# A minibinder against a Lactococcus ASCH domain-containing protein

The binder covered an exposed strand edge on the ASCH domain-containing protein from Lactococcus, together with the largely polar loop following it and a neighbouring hydrophobic patch. Structures and effects on binding all came from calculation rather than measurement.

Target sequence: MDVEKMMRQAGFDPADFGSAYVFGNDTENITNPALADDLAELVRLGVKTATTSALIDYERENEALPVADGKVDLILNSTLELVAIVRNRNVYVTTFDQVSKEHAFKEGEGLPEHCFGKKFEEVSESDRSFVLEYWRRVHEQFFRRTNVYSPKMRVVCEEFEVLYPISH

Starting binder, 77 residues: RDGVVIEANATEEELVEFFEDLFEKAREMYLNGEITREEFIQAVEAILRAIENVMPGREKGEELKERLTAEFEETLA

Here is the predicted structure of the unmutated complex.
């Protein structure tokens, strides 16, 4: 994979490279490659500007947590094509049950069609609650499949801006 | 959701191992009944397409696709 070429073709200095990743996990990428593709597309459209990971996955790999340090991350689809480039603006740890409605909204999943293009503060409390409930349901299922779920499990929340291919 | 991090400067040998591991995992899931025949076919097609995207026109990429295709066909036989 030629990250330098991807970066330069998108108009970025390869020195600013942080990471490249595909949403989901090894099992989900095999059983449901559409998940990785759908989530990447939400990022490309600017609908998804956040993601949530299990903290224990970083601990098991002895891996440093992501930081908002100005580097950019490459979002790839299930066939390892570049879909979007993002930059973390906020990274924090919380528990699953404390994930906010705003973070869940930024994840872009389960948004009613009338919410597309709207900011969190522009949508009804009913829609905010619906999206959080949707987020909780699908992420509980995801974390149960990898045997890490509890309401108090620690999660890493990343909130990012989409830099590519979004134009002015 | 969590992400599978891809090594930015993987050698061709590291890429071959990465795809071999993905294929073997998909094959094991199919043989264990964890995925259907159609899900296995779709997973292998995605793997072969990813190989072409990251090693286009490369001899190691073409050899890998041939080898995995043969193993795929044998598994379905």
């Amino acid at each position: 994979m030629d990250v330098e070429k991807m970066m330069r073709q998108a108009g970025f200095d390869p020195a600013d490279f942080g990471s490249a990743y595909v949403f989901g996990n090894d099992t989900e990428n095999i059983t449901n490659p559409a998940l990785a593709d759908d989530l990447a597309e939400l990022v490309r459209l600017g609908v998804k500007t956040a993601t949530t990971s299990a903290l224990i996955d970083y601990e098991r790999e002895n891996e440093a947590l992501p930081v908002a340090d100005g580097k950019v991350d490459l979002i790839l689809n299930s066939t390892l094509e570049l879909v979007a480039i993002v930059r973390n603006r906020n990274v924090y740890v919380t528990t699953f049950d404390q994930v906010s409605k705003e973070h869940a909204f930024k994840e872009g999943e389960g948004l009613p069609e009338h919410c597309f293009g709207k900011k969190f503060e522009e949508v009804s409390e009913s829609d905010r609650s619906f999206v959080l409930e949707y987020w909780r349901r699908v992420h509980e299922q995801f974390f149960r499949r990898t045997n890490v779920y509890s309401p108090k499990m620690r999660v890493v929340c990343e909130e990012f801006e989409v830099l590519y291919p979004i134009s002015h | 959701r969590d992400g599978v991090v891809i090594e930015a400067n993987a050698t061709e040998e590291e890429l071959v191992e990465f795809f071999e591991d993905l294929f073997e995992k998909a094959r094991e899931m199919y043989l264990n009944g964890e995925i259907t025949r159609e899900e296995f076919i779709q997973a292998v097609e995605a793997i072969l397409r990813a190989i072409e995207n990251v090693m286009p026109g490369r001899e190691k990429g073409e050899e890998l696709k041939e080898r995995l295709t043969a193993e795929f066909e044998e598994t379905l036989a």

Each mutant was built from, and compared with, the working design, meaning the best binder up to that point.

## The paired strands and the neighbouring helix

The first mutant had histidine in place of Val4, which paired its backbone with target Val22 and rested against target Asn25. Computed binding held level, and valine stayed. Histidine kept the pairing and hydrogen-bonded to target Asp26 and Asn29, perhaps only replacing bonds to water.

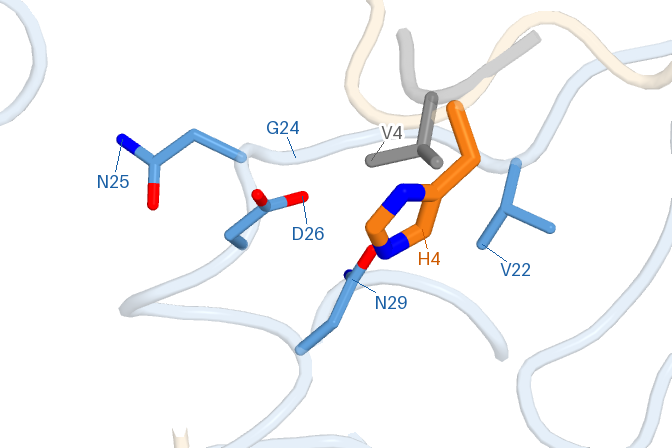
Histidine (orange) in place of Val4 (gray), with target Val22, Asp26 and Asn29 in blue. Here and below, any dashes link polar atoms that lie close in one sampled model; the text counts only contacts that most of the models share.

Arginine was tried in place of Ala50, a second-helix residue lying against target Thr79 and Leu80. The calculation strongly disfavored it. No reliable pose emerged, possibly because a snug site could not accommodate a long, charged side chain.

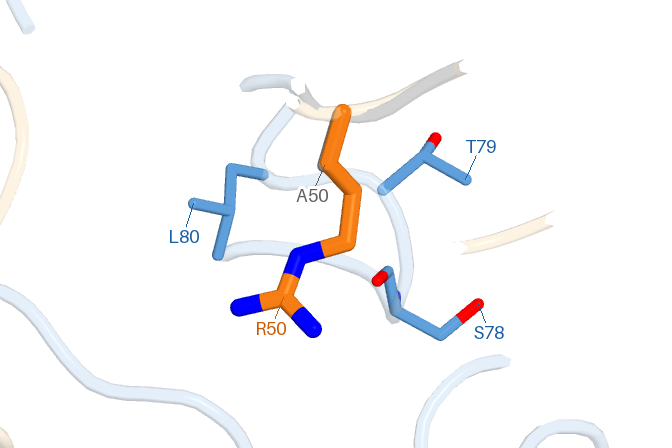
Arginine in place of Ala50, overlaid on the earlier pose beside target Thr79 and Leu80.

Glutamate in place of Gly3 came with alanine in place of Val4; the original backbones bonded to target Gly24 and Val22, respectively. Computed binding fell sharply. The binder could not be placed with confidence, and neither change could be singled out.

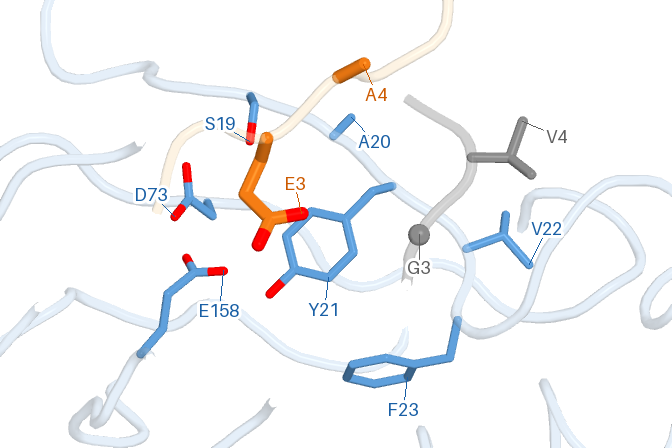
Glutamate in place of Gly3 and alanine in place of Val4, overlaid on the earlier pose near target Tyr21, Val22 and Glu158.

Another mutant combined asparagine in place of Asp2 with phenylalanine in place of the strand-pairing Val4. Asp2 had hydrogen-bonded to target Gly24, Ser53 and Ala54 and touched target Phe142. The calculation was indifferent, and neither change was kept. Asn2 bonded to target Thr51 and Ser53, while Phe4 reached target Val22, Asn29 and Leu80, so gains and losses may have cancelled.

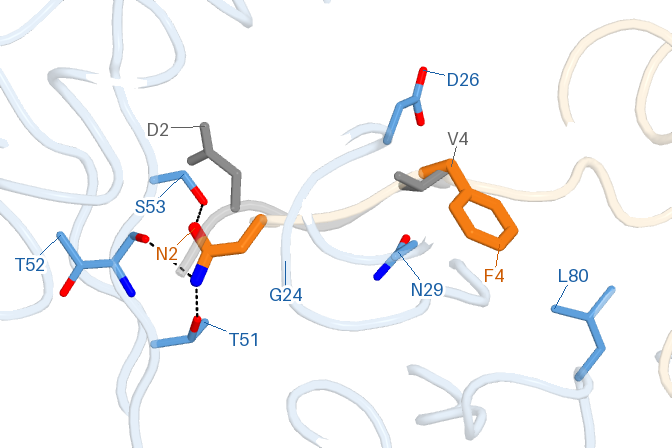
Asparagine in place of Asp2 and phenylalanine in place of Val4, with target Asn29, Thr51, Ser53 and Leu80.

Glutamate went in place of Asp2, whose negative charge lay close to that of target Asp57. Computed binding hardly moved, so aspartate remained. Glutamate kept the backbone bond to target Gly24 and the nearby like charge but lost the bonds to target Ser53 and Ala54, suggesting that those were dispensable.

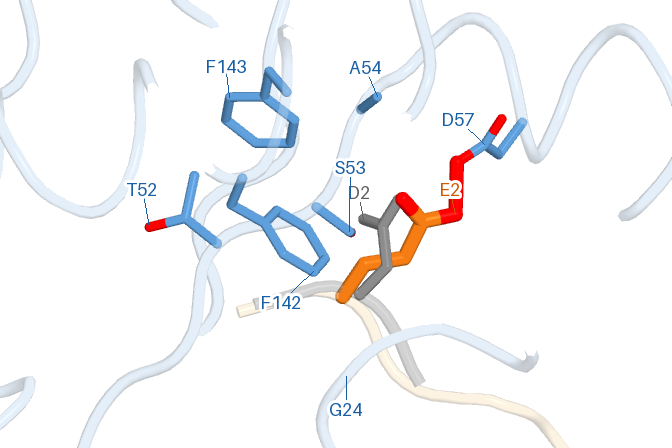
Glutamate in place of Asp2, with target Gly24, Ser53, Asp57 and Phe142.

## The helix faces

Lysine was put in place of Val54, which sat against target Met1 and Leu80. The modelled interface deteriorated severely. There was no dependable pose, but burying a charge among these hydrophobic side chains would probably be costly.

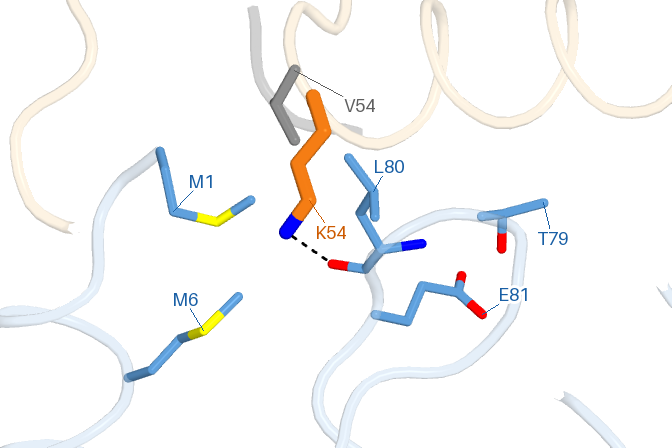
Lysine in place of Val54, with target Met1, Met6 and Leu80.

Glutamate in place of Lys25 was paired with alanine in place of Asn53. Lys25 had touched target Asp26 and Ile30, while Asn53 bonded to the backbone of target Thr79. Computed binding dropped steeply. The pose was uncertain; repulsion from target Asp26, the lost hydrogen bond, or both could have contributed.

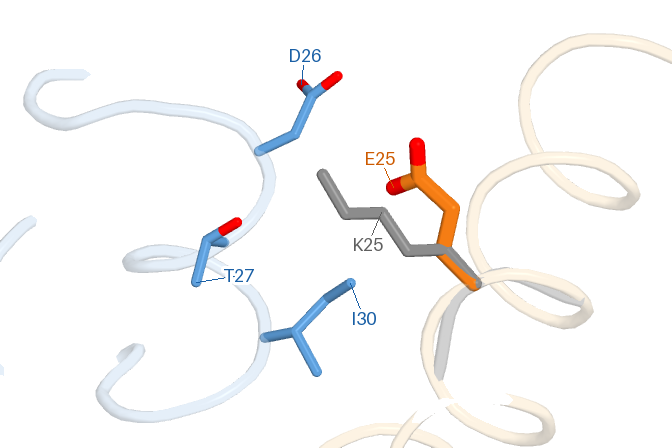
Glutamate in place of Lys25, overlaid on the earlier pose near target Asp26, Thr27 and Ile30.

Histidine was tested in place of Asn53, which leaned on target Glu81 besides bonding to target Thr79. It was disfavored by the calculation. No convincing pose resulted, although the ring may have been unable to reproduce the amide's hydrogen bond.

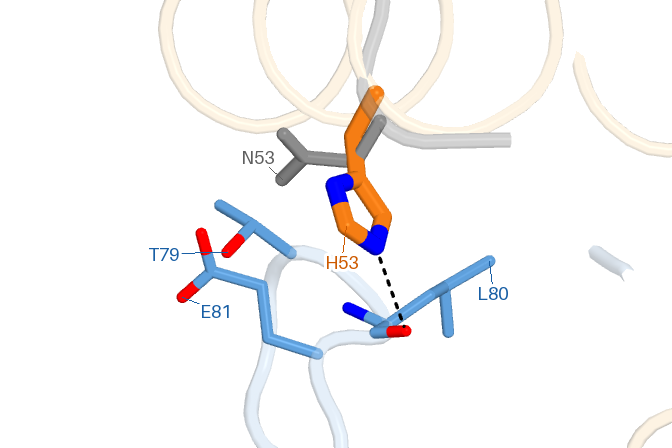
Histidine in place of Asn53, with target Thr79, Leu80 and Glu81.

## The loop around target Asp26

Methionine was introduced in place of Val4, whose side chain met target Asn25. Computed binding went up greatly, and this became the working design. Met4 lay against target Val22, Asp26 and Asn29 and took over Gly3's backbone bond to target Gly24. Target Asp26 also gained contact with binder Leu22 and a salt bridge to binder Lys25. The long, flexible side chain probably helped seat the loop against the first helix.

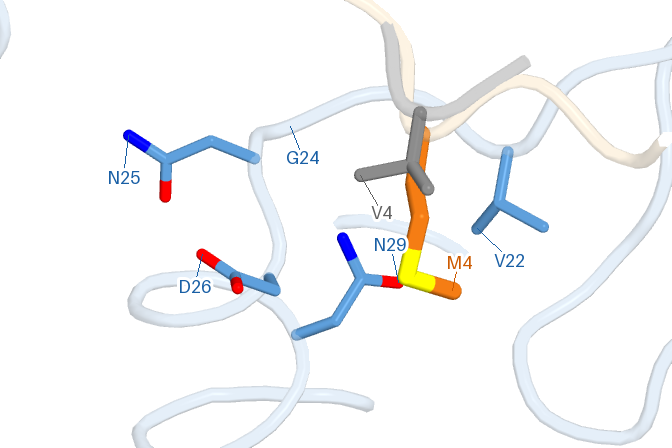
Methionine in place of Val4, with target Val22, Gly24, Asp26 and Asn29.

Next came phenylalanine in place of Lys25, which by then formed that salt bridge, bonded to target Thr27 and touched target Ile30. Computed binding went down. The ring met only target Ile30, and binder Leu22 parted from target Asp26, suggesting that lysine's polar contacts helped hold this loop arrangement.

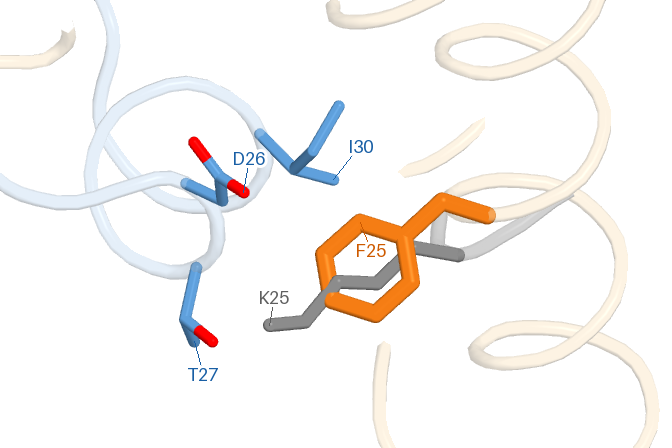
Phenylalanine in place of Lys25, with target Asp26, Thr27 and Ile30.

## The binder's N-terminal segment and its surroundings

Asparagine in place of Arg1 accompanied methionine in place of Val54. Arg1 had formed salt bridges to target Glu28 and Glu109 and backbone bonds to target Thr51 and Thr52; Val54 touched target Met1 and Leu80. The pair was heavily disfavored by the calculation. Asn1 bonded only to target Ser53, Met54 retained only target Leu80, and binder Met4 lost its hold on target Gly24 and Asp26. Losing the positive charge plausibly mattered, but neither change was tested alone.

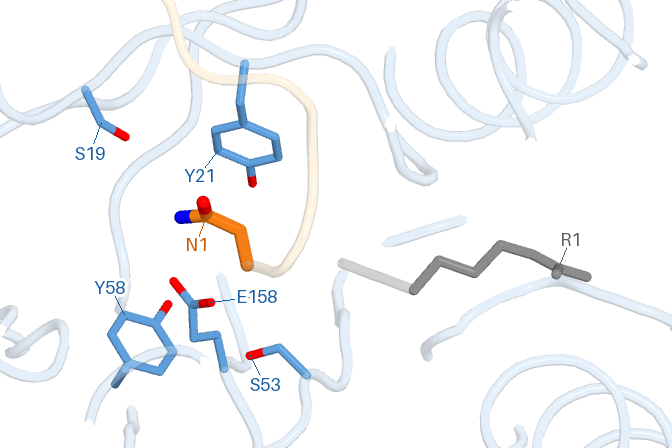
Asparagine in place of Arg1, with the old binder overlaid on the new pose near target Tyr21, Ser53 and Tyr58.

Lysine in place of Val5, which only grazed target Ala20 and Tyr21, was combined with methionine in place of Ala43, which touched target Ile30. The modelled interface deteriorated. Lys5 formed a salt bridge with target Glu63 and Met43 reached target Thr31 and Pro33, but binder Met4, Leu22 and Lys25 all lost packing against target Asp26. That loss may have outweighed the additions.

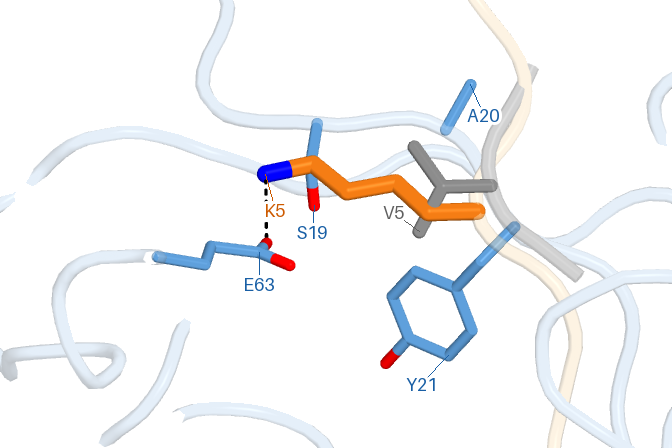
Lysine in place of Val5, with target Ser19, Tyr21 and Glu63.

Tyrosine in place of Asp2 was tried with phenylalanine in place of Met4. Asp2 had contacted target Gly24, Ser53, Ala54 and Phe142, while Met4 spanned the strand edge and loop. Computed binding went far down. Tyr2 moved to target Tyr21, Tyr58 and Glu158, and Phe4 reached target Leu80 but lost target Gly24 and Asp26. Together, the bulky rings seemed to shift the strand.

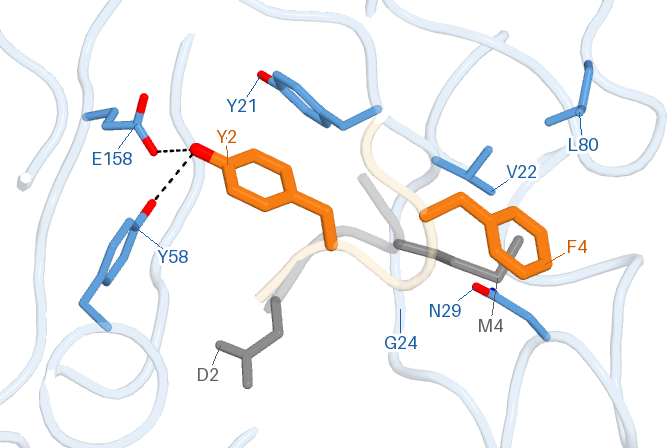
Tyrosine in place of Asp2 and phenylalanine in place of Met4, with target Tyr21, Tyr58, Leu80 and Glu158.

Arginine went in place of Gly3, which by then merely brushed target Tyr21, Val22 and Gly24. The change was favored by the calculation and joined Met4 in the working design. Arg3 lay against target Tyr21 and formed a salt bridge with target Glu158, apparently exploiting an aromatic and acidic site beyond glycine's reach.

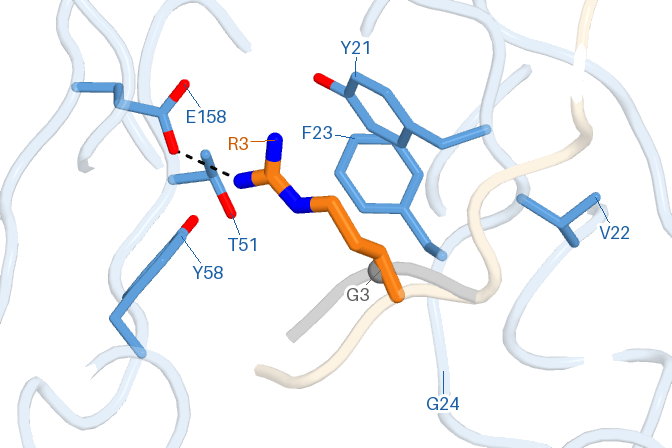
Arginine in place of Gly3, with target Tyr21, Tyr58 and Glu158.

## Where the strand and first helix meet the target loop

One mutant carried serine in place of both Met4, which nestled among target Val22, Asn25, Asp26 and Asn29, and Ile35, which touched target Thr31. Computed binding fell a long way. No trustworthy pose was found; the small polar side chains probably removed useful packing, though their separate effects were unknown.

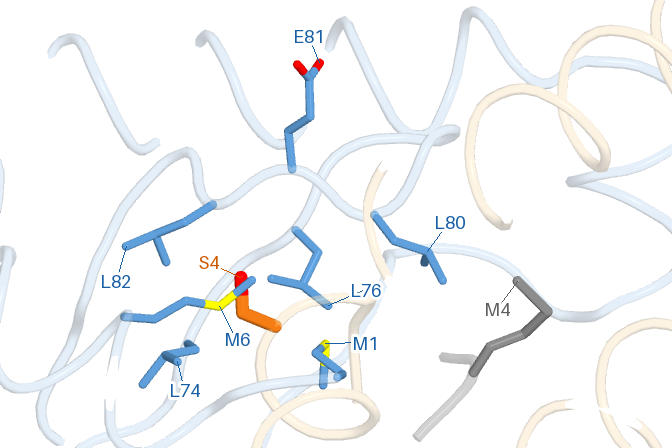
Serine in place of Met4, overlaid on the earlier pose near target Met1, Leu76 and Leu80.

Glutamine was put in place of Leu22, which rested on target Asp26 and Ile30. Computed binding stayed about the same, and leucine was retained. Glutamine scarcely reached either residue, suggesting that leucine's contacts were not essential.

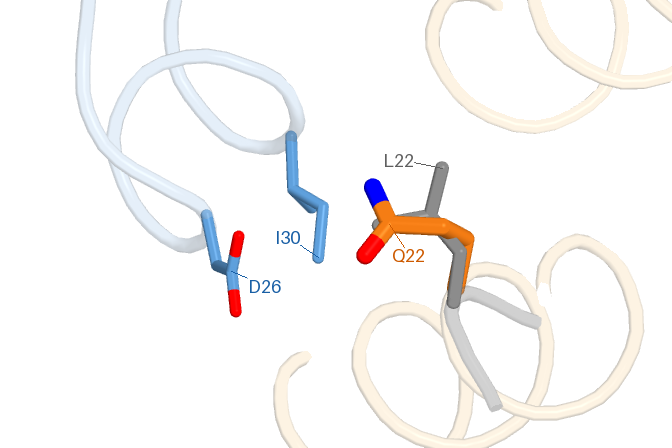
Glutamine in place of Leu22, with target Asp26 and Ile30.

Valine was tried in place of Met4, whose contacts extended from target Val22 to Asn29. The modelled interface deteriorated. Valine preserved the backbone pairing but lost packing against target Val22 and Asn29, and binder Leu22 left target Asp26. Its shorter reach probably suited this loop arrangement less well.

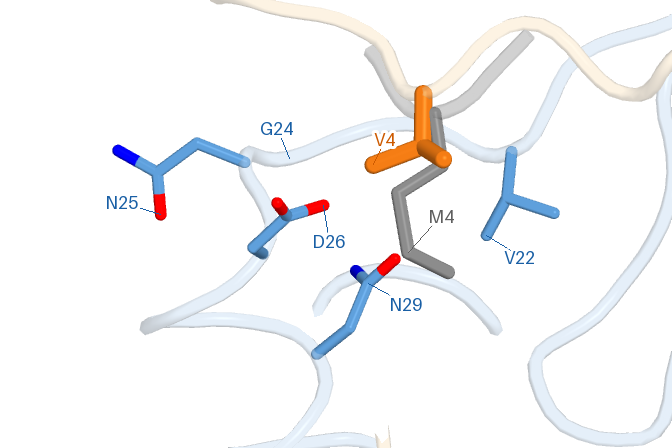
Valine in place of Met4, with target Val22, Asn25, Asp26 and Asn29.

Valine in place of Met4 was then combined with glutamine in place of Leu22; both outgoing residues touched target Asp26. Computed binding went up, and both changes were kept. Val4 now met target Thr27 through Ile30, while Gln22 hydrogen-bonded to the backbone of target Glu28 and Ile30. Binder Lys25 gave up its salt bridge. Since neither change had helped alone, the pair probably supported a different loop arrangement, with the smaller valine letting the loop approach glutamine.

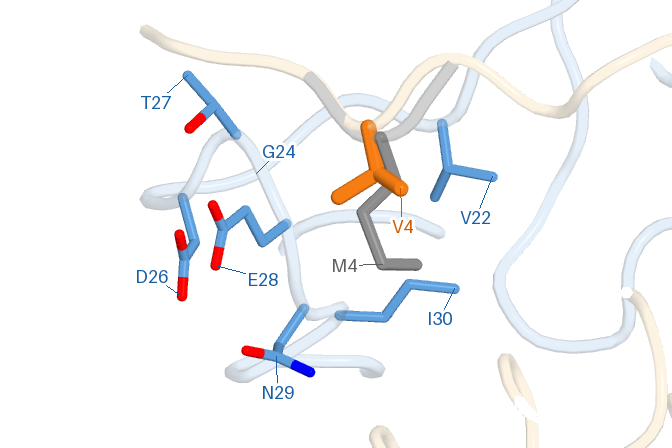
Valine in place of Met4, with target Val22, Thr27, Glu28, Asn29 and Ile30.

## The interface as a whole

That mutant was the best overall, with a confidently modelled interface and predicted binding far above the start. It differed from the start only by arginine in place of Gly3 and glutamine in place of Leu22.

Final binder: RDRVVIEANATEEELVEFFEDQFEKAREMYLNGEITREEFIQAVEAILRAIENVMPGREKGEELKERLTAEFEETLA

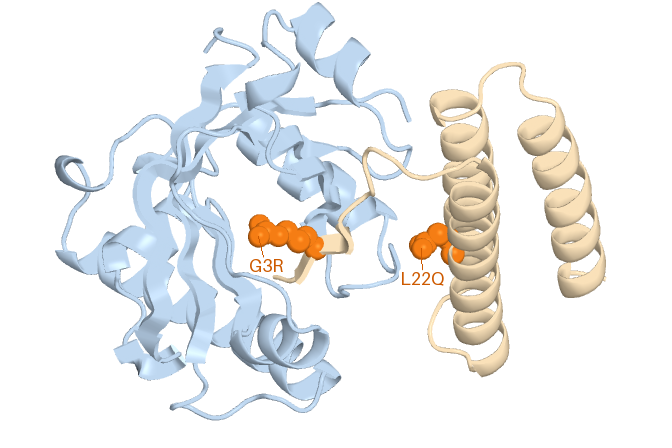
The final complex, with the target pale blue, the binder pale orange and side chains differing from the start as orange spheres.

The predictions favored a binder whose positions 2, 4 and 6 paired with the backbone of target Gly24, Val22 and Ala20, with arginines at positions 1 and 3 facing target Glu109 and Glu158. Binder position 2 accepted aspartate or glutamate. Positions 4 and 22 were best chosen together: methionine suited the target loop with either leucine or glutamine, but valine with glutamine did better still. The patch around target Met1 and Leu80 was covered by nonpolar binder residues Ile6, Phe19, Ala50 and Val54, with binder Asn53 hydrogen-bonding at its rim.

The calculation disfavored long, charged side chains at binder positions 50 and 54, histidine at 53 and phenylalanine at 25. Combined changes also cautioned, less directly, against removing Arg1, shrinking position 4 to alanine or serine, or placing aromatic rings at both 2 and 4.